# Mutations in a minibinder against a DUF7831 protein

The target is a DUF7831 domain-containing protein from Alphaproteobacteria.

Target sequence: MSVAYLTWITRDMLKAQPEARFVFGDNRERVGLGGQAGAMRGEPNAIGVATLYAPGFYYVPDDPLALSTVASDLHRVSLALAEGRKVFVPADGLGTGLARLPEHAPALHRLIVAFFRAAPGEPCPWKDD

Starting binder: MPSEESVRETIEELKVYLKKNFGIEPEEVTEAEFRELARLLLIGTVESLIKYFEAIREIVKRAKAKRK

The predicted pose of the binder on its target:
């Protein structure tokens, strides 16, 4: 049981489970406390998956830089799973809030969904758009 | 484009990955399936990676169905 989905992730949860990893929607500048980052940024066991360039600067379709960044961030999730760690993921999805990823880069959003649907653990609850 | 050496190295990594994360033994996956997974990873586009993860998911579903 490696991936589990949570509706409400709090900073206390990260602090209570330092051996686990907690995934959040991030940006390439790795800044800000908007959205899911509010509970997780700054904690050593948080993993950001960058779903936009910076707050307010959305990805565009077919950008190799965006793909490279997402692939690198998802690889860190894969490494945590390979180490046998529990990985907690927001039940609402990644990039579905302030990043508006399904609107701005739908193929990249599909890639993120495909990754988590193939991951070991609980069935992914995210809708397929 | 992917060399035969790169494909074989990737297949060996895939065997470790599937066994460690899903308990899937190499004998549960065909050579053709391993080669396709490796090809999709080595191509590395958004669409090839989507296909890669979809193929992994189907292999895992098949393995779980057989264990019932």
């Amino acid at each position: 049981m490696s991936v589990a989905y949570l509706t409400w992730i709090t900073r206390d949860m990260l602090k209570a489970q330092p051996e686990a990893r907690f995934v959040f929607g991030d940006n390439r500048e790795r800044v800000g406390l908007g959205g899911q980052a509010g509970a997780m940024r700054g904690e050593p066991n948080a993993i950001g998956v960058a779903t936009l360039y910076a707050p307010g600067f959305y990805y565009v379709p077919d950008d190799p830089l965006a793909l490279s960044t997402v692939a690198s961030d998802l690889h860190r999730v894969s490494l945590a799973l390979a180490e046998g760690r529990k990985v907690f993921v927001p039940a609402d999805g990644l990039g579905t809030g302030l990043a508006r990823l399904p609107e701005h880069a739908p193929a990249l959003h599909r890639l993120i969904v495909a990754f988590f649907r193939a991951a070991p653990g609980e069935p992914c609850p995210w809708k397929d758009d | 484009m992917p060399s035969e050496e790169s494909v074989r190295e990737t297949i060996e990594e895939l065997k470790v990955y599937l066994k460690k994360n899903f308990g899937i033994e190499p004998e549960e996956v065909t050579e053709a399936e391993f080669r396709e997974l490796a090809r999709l990873l080595l191509i590395g586009t958004v669409e090839s990676l989507i296909k890669y993860f979809e193929a992994i998911r189907e292999i895992v579903k098949r393995a779980k169905a057989k264990r019932k």

Nothing here is measured at the bench: all structures and effects on binding are computed predictions.

## Trial 1: Lys20 to Ile, Asn21 to Glu, Ile56 to Ala

The starting binder, as first parent, receives isoleucine in place of Lys20, glutamate in place of Asn21 and alanine in place of Ile56. Lys20 hydrogen-bonds to the backbone of target Ala82, while Asn21 and Ile56 touch target Pro120 and Ala118, respectively. Predicted affinity decreases sharply. No reliable complex emerges, and the mutations' individual effects cannot be separated.

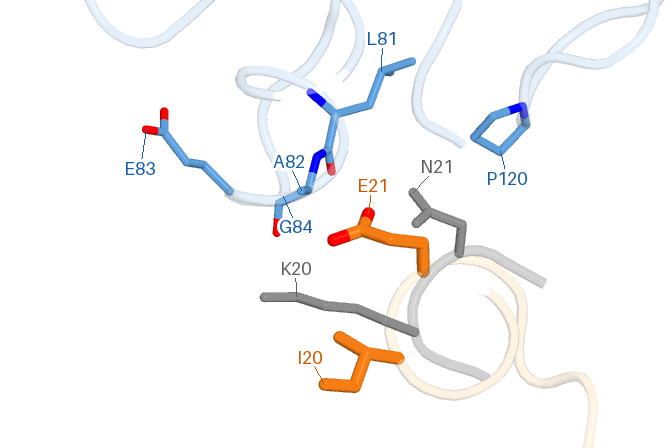
Binder Glu21 and Ile20 (orange) overlaid on the parent's pose, with the old side chains in gray and target Leu81, Ala82 and Pro120 in blue. In every panel, a dashed line is a polar contact in that particular model; a bond that most other predictions lack is treated as absent in the text.

## Trial 2: Lys66 to Ala

Alanine goes in place of Lys66, which lies late in the binder's third helix and has no lasting target contact. Predicted affinity is essentially unchanged, and the parent stays. Alanine also finds no partner, as expected so far from the interface.

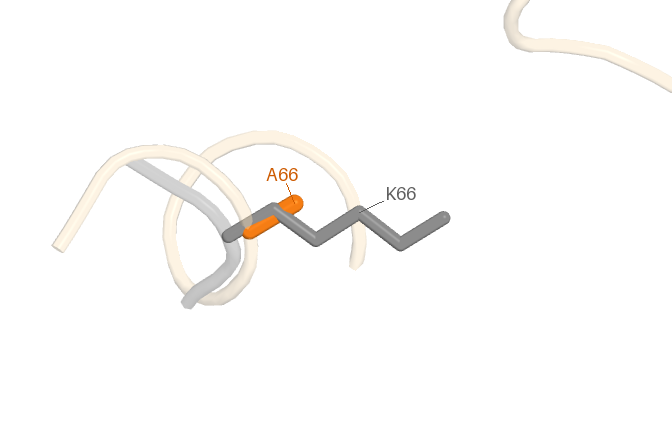
Alanine in place of binder Lys66, with no target residue near enough to show.

## Trial 3: Val46 to Phe

Phenylalanine stands in place of Val46, which rests against target Leu67 and Ala107 from the start of the binder's third helix. The predicted effect is strongly negative. The binder's placement becomes uncertain, perhaps because the ring is too large for the space valine occupies.

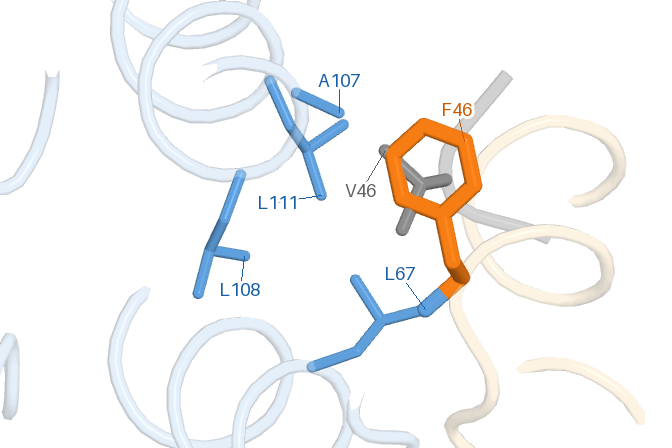
Phenylalanine in place of binder Val46, near target Leu67, Ala107, Leu108 and Leu111.

## Trial 4: Lys20 to Tyr, Phe22 to Gly, Ile50 to Asp

The binder takes tyrosine in place of Lys20, glycine in place of Phe22 and aspartate in place of Ile50. Lys20 bonds to target Ala82, Phe22 covers target Ala119 and Pro120, and Ile50 meets target Arg110 and Leu111. A large decrease in predicted affinity follows, with no dependable bound structure. Removing a ring and putting a charge beside leucine could both contribute.

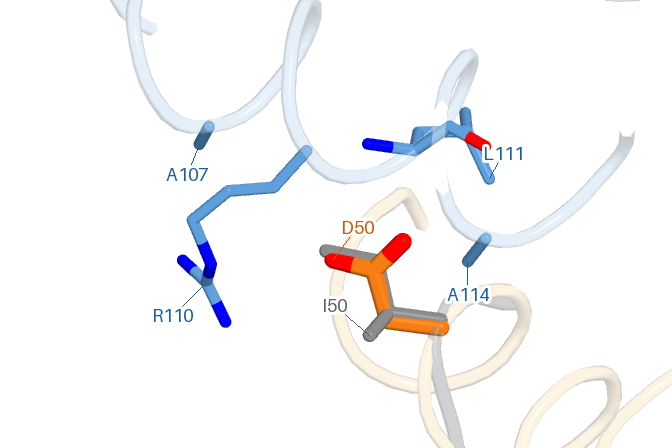
Aspartate in place of binder Ile50, overlaid on the parent's pose beside target Arg110 and Leu111.

## Trial 5: Phe53 to Ser

Serine is tried in place of Phe53, a third-helix residue that spans target Leu111, Ala114, Phe115 and Ala118. Predicted affinity decreases greatly, and the docking is unresolved. A small hydroxyl side chain probably cannot shield this nonpolar helical face from water as the ring does.

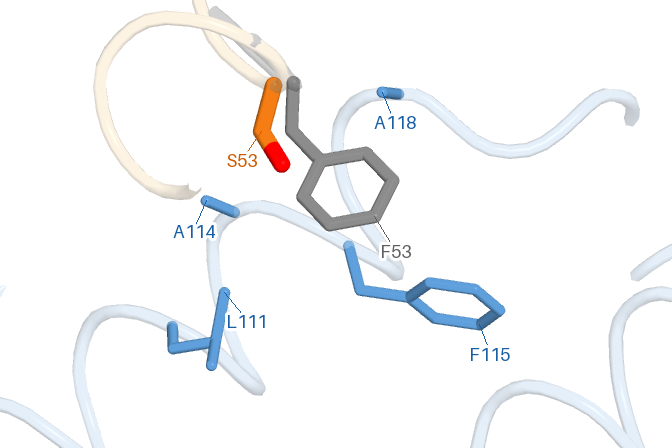
Serine in place of binder Phe53, overlaid on the parent's pose against target Leu111, Ala114, Phe115 and Ala118.

## Trial 6: Gly44 to Ser, Ile56 to Val, Arg57 to Pro

This variant has serine in place of Gly44, valine in place of Ile56 and proline in place of Arg57. Loop residue Gly44 grazes target Leu67, Ile56 touches target Ala118, and Arg57 lies along target Arg117 and Ala118. The predicted effect is heavily negative, leaving no trustworthy complex. Proline is a plausible cause because it interrupts helical hydrogen bonding, although it is not tested alone.

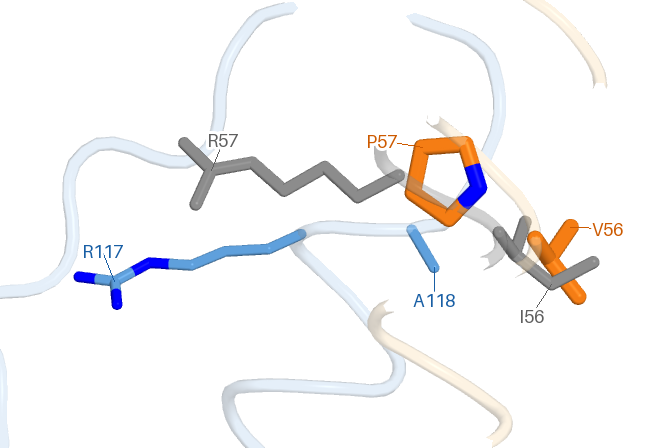
The binder's new Pro57 and Val56 beside target Arg117 and Ala118.

## Trial 7: Lys19 to Arg, Gly44 to Ala, Val46 to Pro

The mutations are arginine in place of Lys19, alanine in place of Gly44 and proline in place of Val46. Lys19 has no consistent target partner, Gly44 brushes target Leu67, and Val46 meets target Leu67 and Ala107. Predicted affinity decreases steeply. No clear binding mode remains; alanine or proline may distort the backbone leading into the third helix.

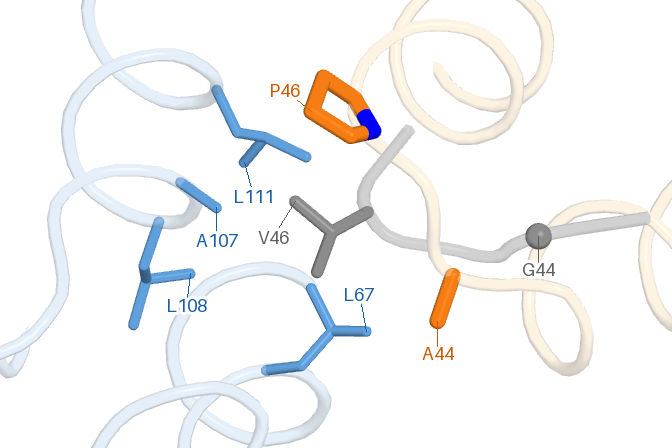
The binder's new Pro46 and Ala44 near target Leu67 and Ala107.

## Trial 8: Asn21, Val46 and Glu47 to Leu

Leucine appears in place of each of binder Asn21, Val46 and Glu47. Asn21 touches target Pro120, Val46 touches target Leu67 and Ala107, and Glu47 forms a salt bridge with target Arg110. The predicted effect is large and negative, and the complex is poorly defined. Leucine cannot form the salt bridge, but added bulk at the other positions could also matter.

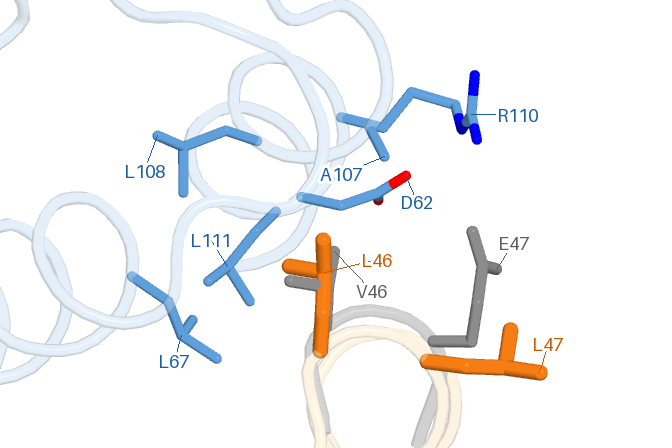
Leucines in place of binder Val46 and Glu47, near target Leu67, Ala107 and Arg110.

## Trial 9: Val46 to Leu

Here the only mutation is leucine in place of Val46, the binder's contact with target Leu67 and Ala107. Predicted affinity decreases, though less than in trial 8. Leucine keeps those partners and adds target Leu108 and Leu111, yet binder Glu47 loses its salt bridge and binder Leu49 leaves target Leu111. The longer side chain may nudge the helix away, so that a local gain costs contacts nearby.

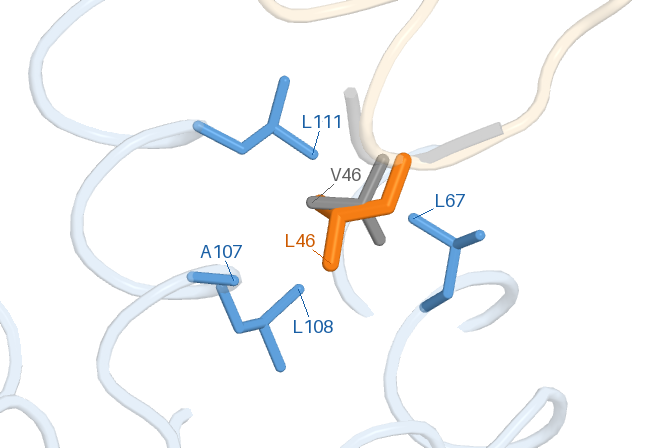
Leucine in place of binder Val46, among target Leu67, Ala107, Leu108 and Leu111.

## Trial 10: Glu9 to Lys, Val16 to Thr, Ile50 to Thr

The binder carries lysine in place of Glu9 and threonine in place of both Val16 and Ile50. Of these, only Ile50 steadily engages the target, at Arg110 and Leu111. There is a severe decrease in predicted affinity, with no settled docking. A hydroxyl may suit that packing site poorly, though the first-helix mutations could also disturb the fold.

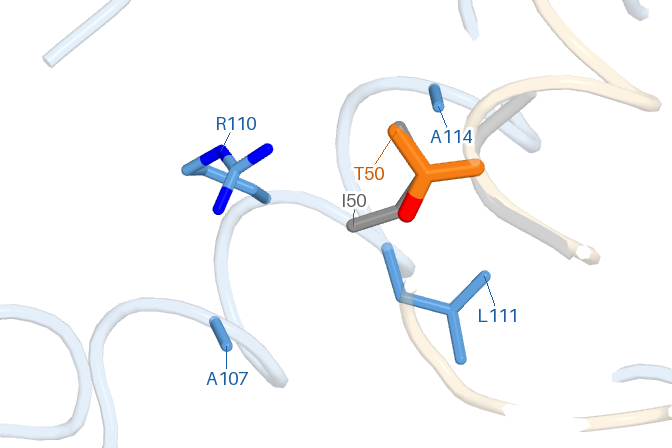
Threonine in place of binder Ile50, overlaid on the parent's pose near target Arg110 and Leu111.

## Trial 11: Arg57 to Thr

Threonine goes in place of Arg57, which touches target Ala118 and lies against the similarly charged target Arg117. The predicted effect is strongly negative, and the binder cannot be placed reliably. Any relief of repulsion seems outweighed, perhaps because short, beta-branched threonine offers less reach and favors helices less.

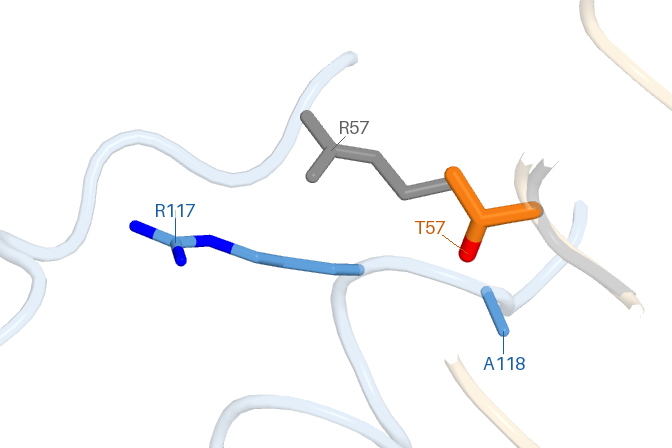
Threonine in place of binder Arg57, overlaid on the parent's pose beside target Arg117 and Ala118.

## Trial 12: Asn21 to Ser, Ala55 to Leu, Lys66 to Ala

The parent, still the starting binder, receives serine in place of Asn21, leucine in place of Ala55 and alanine in place of Lys66. Asn21 touches target Pro120, while the others have no stable target contact. Predicted affinity increases greatly, and all three mutations pass into the new parent.

Ser21 nestles against target Ser78 and hydrogen-bonds to its backbone, and binder Tyr17 now reaches Ser78 too. Binder Phe22 trades target Pro120 for Ala118, which binder Phe53 releases. Leu55 and Ala66 stay off the interface. The small serine plausibly lets the first helix settle closer, but a contribution from Leu55 through the fold cannot be excluded.

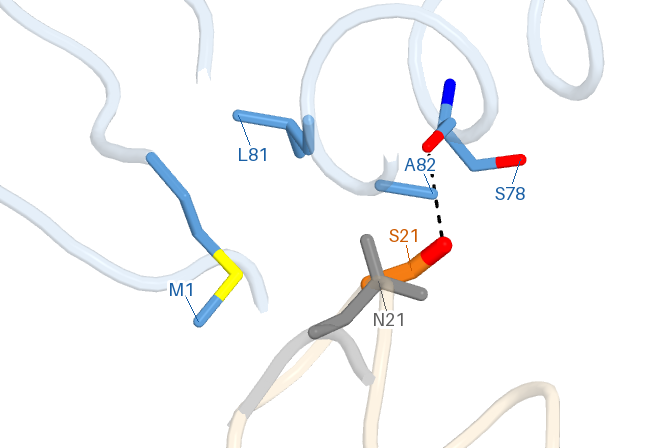
Serine in place of binder Asn21 near target Ser78, Leu81 and Ala82, with the old binder overlaid on the new pose.

## Trial 13: Lys19 to Arg, Gly23 to Asn, Val46 to Pro

This trial combines arginine in place of Lys19, asparagine in place of Gly23 and proline in place of Val46. Lys19 and Gly23 skim target Met1, while Val46 in this parent contacts target Leu67, Ala107, Leu108 and Leu111. Predicted affinity decreases sharply. Pro46 retains only Leu67, binder Glu47 loses its salt bridge, and Arg19 and Asn23 hold no target contact. The lost packing makes proline the likeliest cause, though it is not isolated.

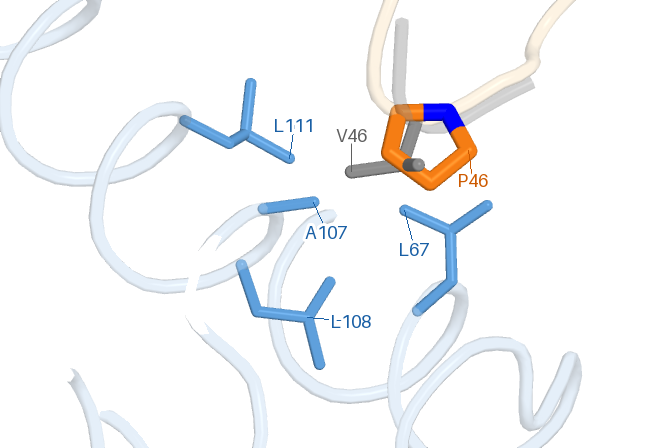
Proline in place of binder Val46, facing target Leu67, Ala107, Leu108 and Leu111.

## Trial 14: Val60 to Gly

Glycine stands in place of Val60, a third-helix residue that only grazes target Ala118. The predicted effect is positive, and this variant becomes the parent. Gly60 makes no persistent target contact, and glycine usually destabilizes helices, so neither contacts nor general chemistry readily explains the gain.

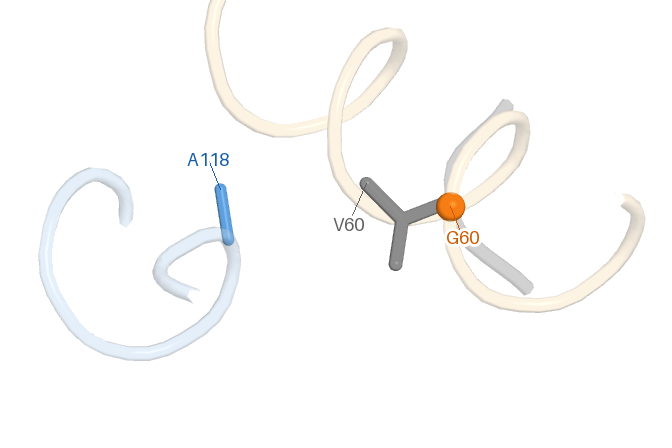
Glycine in place of binder Val60, near target Ala118.

## Trial 15: Ser21 to Tyr

Tyrosine is tried in place of Ser21, the binder's hydrogen-bond partner for the backbone of target Ser78. A large decrease in predicted affinity results. Tyrosine touches target Ser78, Leu79 and Ala82 without making that bond. Binder Tyr17 also loses target Ser78, and binder Val46 loses target Leu111, suggesting that the ring wedges the surfaces apart.

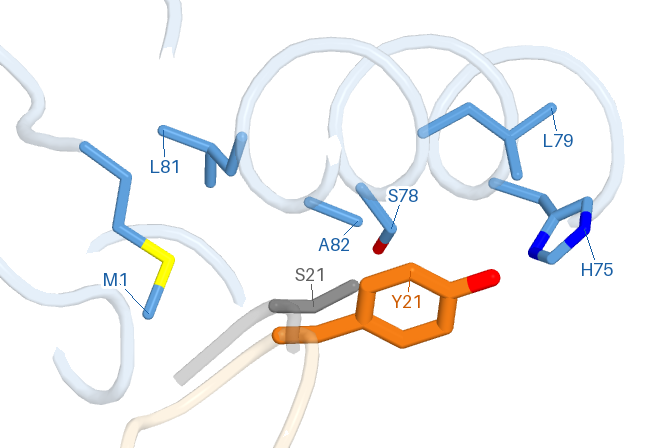
Tyrosine in place of binder Ser21, beside target Ser78, Leu79 and Ala82.

## Trial 16: Gly23 to Asp, Glu54 to Asp, Arg57 to Glu

The binder takes aspartate in place of both Gly23 and Glu54, and glutamate in place of Arg57. Gly23 brushes target Met1, Glu54 has no regular target partner, and Arg57 lies against target Arg117 and Ala118. The predicted effect is about neutral, so the parent is retained.

Asp23 and Asp54 lightly touch target Pro120 and Ala114, respectively. Glu57 preserves arginine's packing while removing the like-charge pairing. Taken with the threonine result, this suggests that reach and helix compatibility matter more here than charge, although the aspartates could mask a benefit.

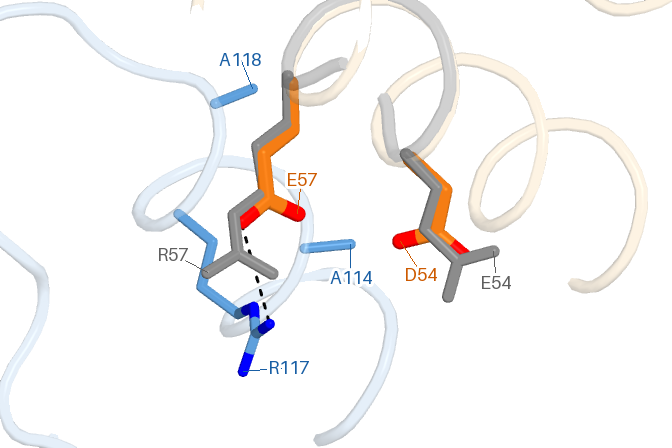
The binder's new Glu57 and Asp54 near target Ala114, Arg117 and Ala118.

## Trial 17: Ser21 to Leu

Leucine goes in place of Ser21, which sits against target Ser78 and bonds to its backbone. Predicted affinity decreases steeply. Leucine contacts target Ser78 and Ala82, but its side chain cannot hydrogen-bond. As with tyrosine, binder Tyr17 parts from target Ser78 and binder Val46 from target Leu111, which points to a site too tight for bulky residues.

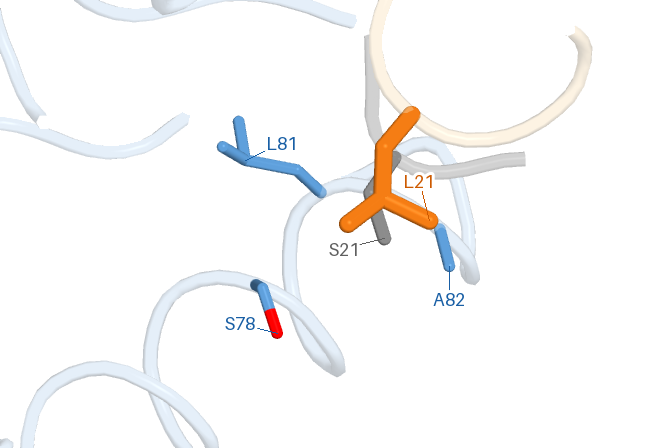
Leucine in place of binder Ser21, beside target Ser78, Leu81 and Ala82.

## The final design

The best design is the variant from trial 14, with predicted affinity far above that of the start. It carries serine in place of Asn21, leucine in place of Ala55, glycine in place of Val60 and alanine in place of Lys66.

Final binder: MPSEESVRETIEELKVYLKKSFGIEPEEVTEAEFRELARLLLIGTVESLIKYFELIREIGKRAKAARK

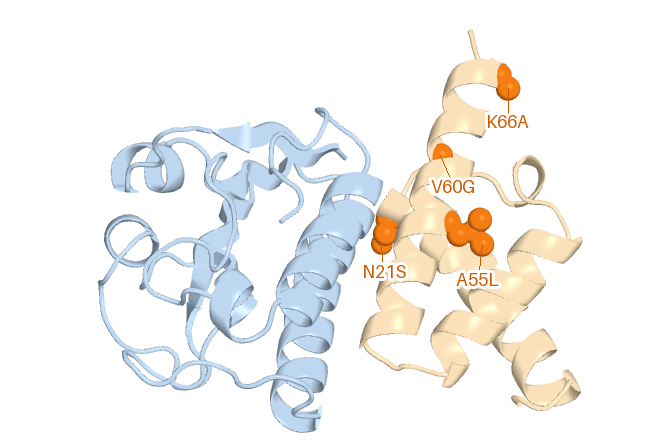
The final complex, with the target pale blue, the binder pale orange and side chains that differ from the start as orange spheres.

## What this target wants from a binder

The predictions favor a nonpolar stripe along the binder's third helix, with Val46, Ile50, Phe53 and Ile56 following the target helix from Ala107 to Ala118. Position 46 does best with compact valine, and position 53 favors the aromatic ring over serine. Position 57 appears to need a long, helix-compatible side chain against target Arg117 and Ala118, possibly of either charge. At position 60, glycine is preferred to valine for reasons that remain unclear.

On the binder's first helix, the predictions favor a small hydrogen-bond donor at position 21, facing the backbone of target Ser78. Around it, Tyr17 meets target Ser78, Lys20 meets target Ala82, and Phe22 covers target Phe115, Ala118 and Ala119.

The predictions argue against extra bulk at binder positions 21 and 46, even when it adds local contacts, and against short polar residues at 53 and 57. Proline in the third helix and polar residues at 50 also look unfavorable, though that evidence comes only from combined mutations.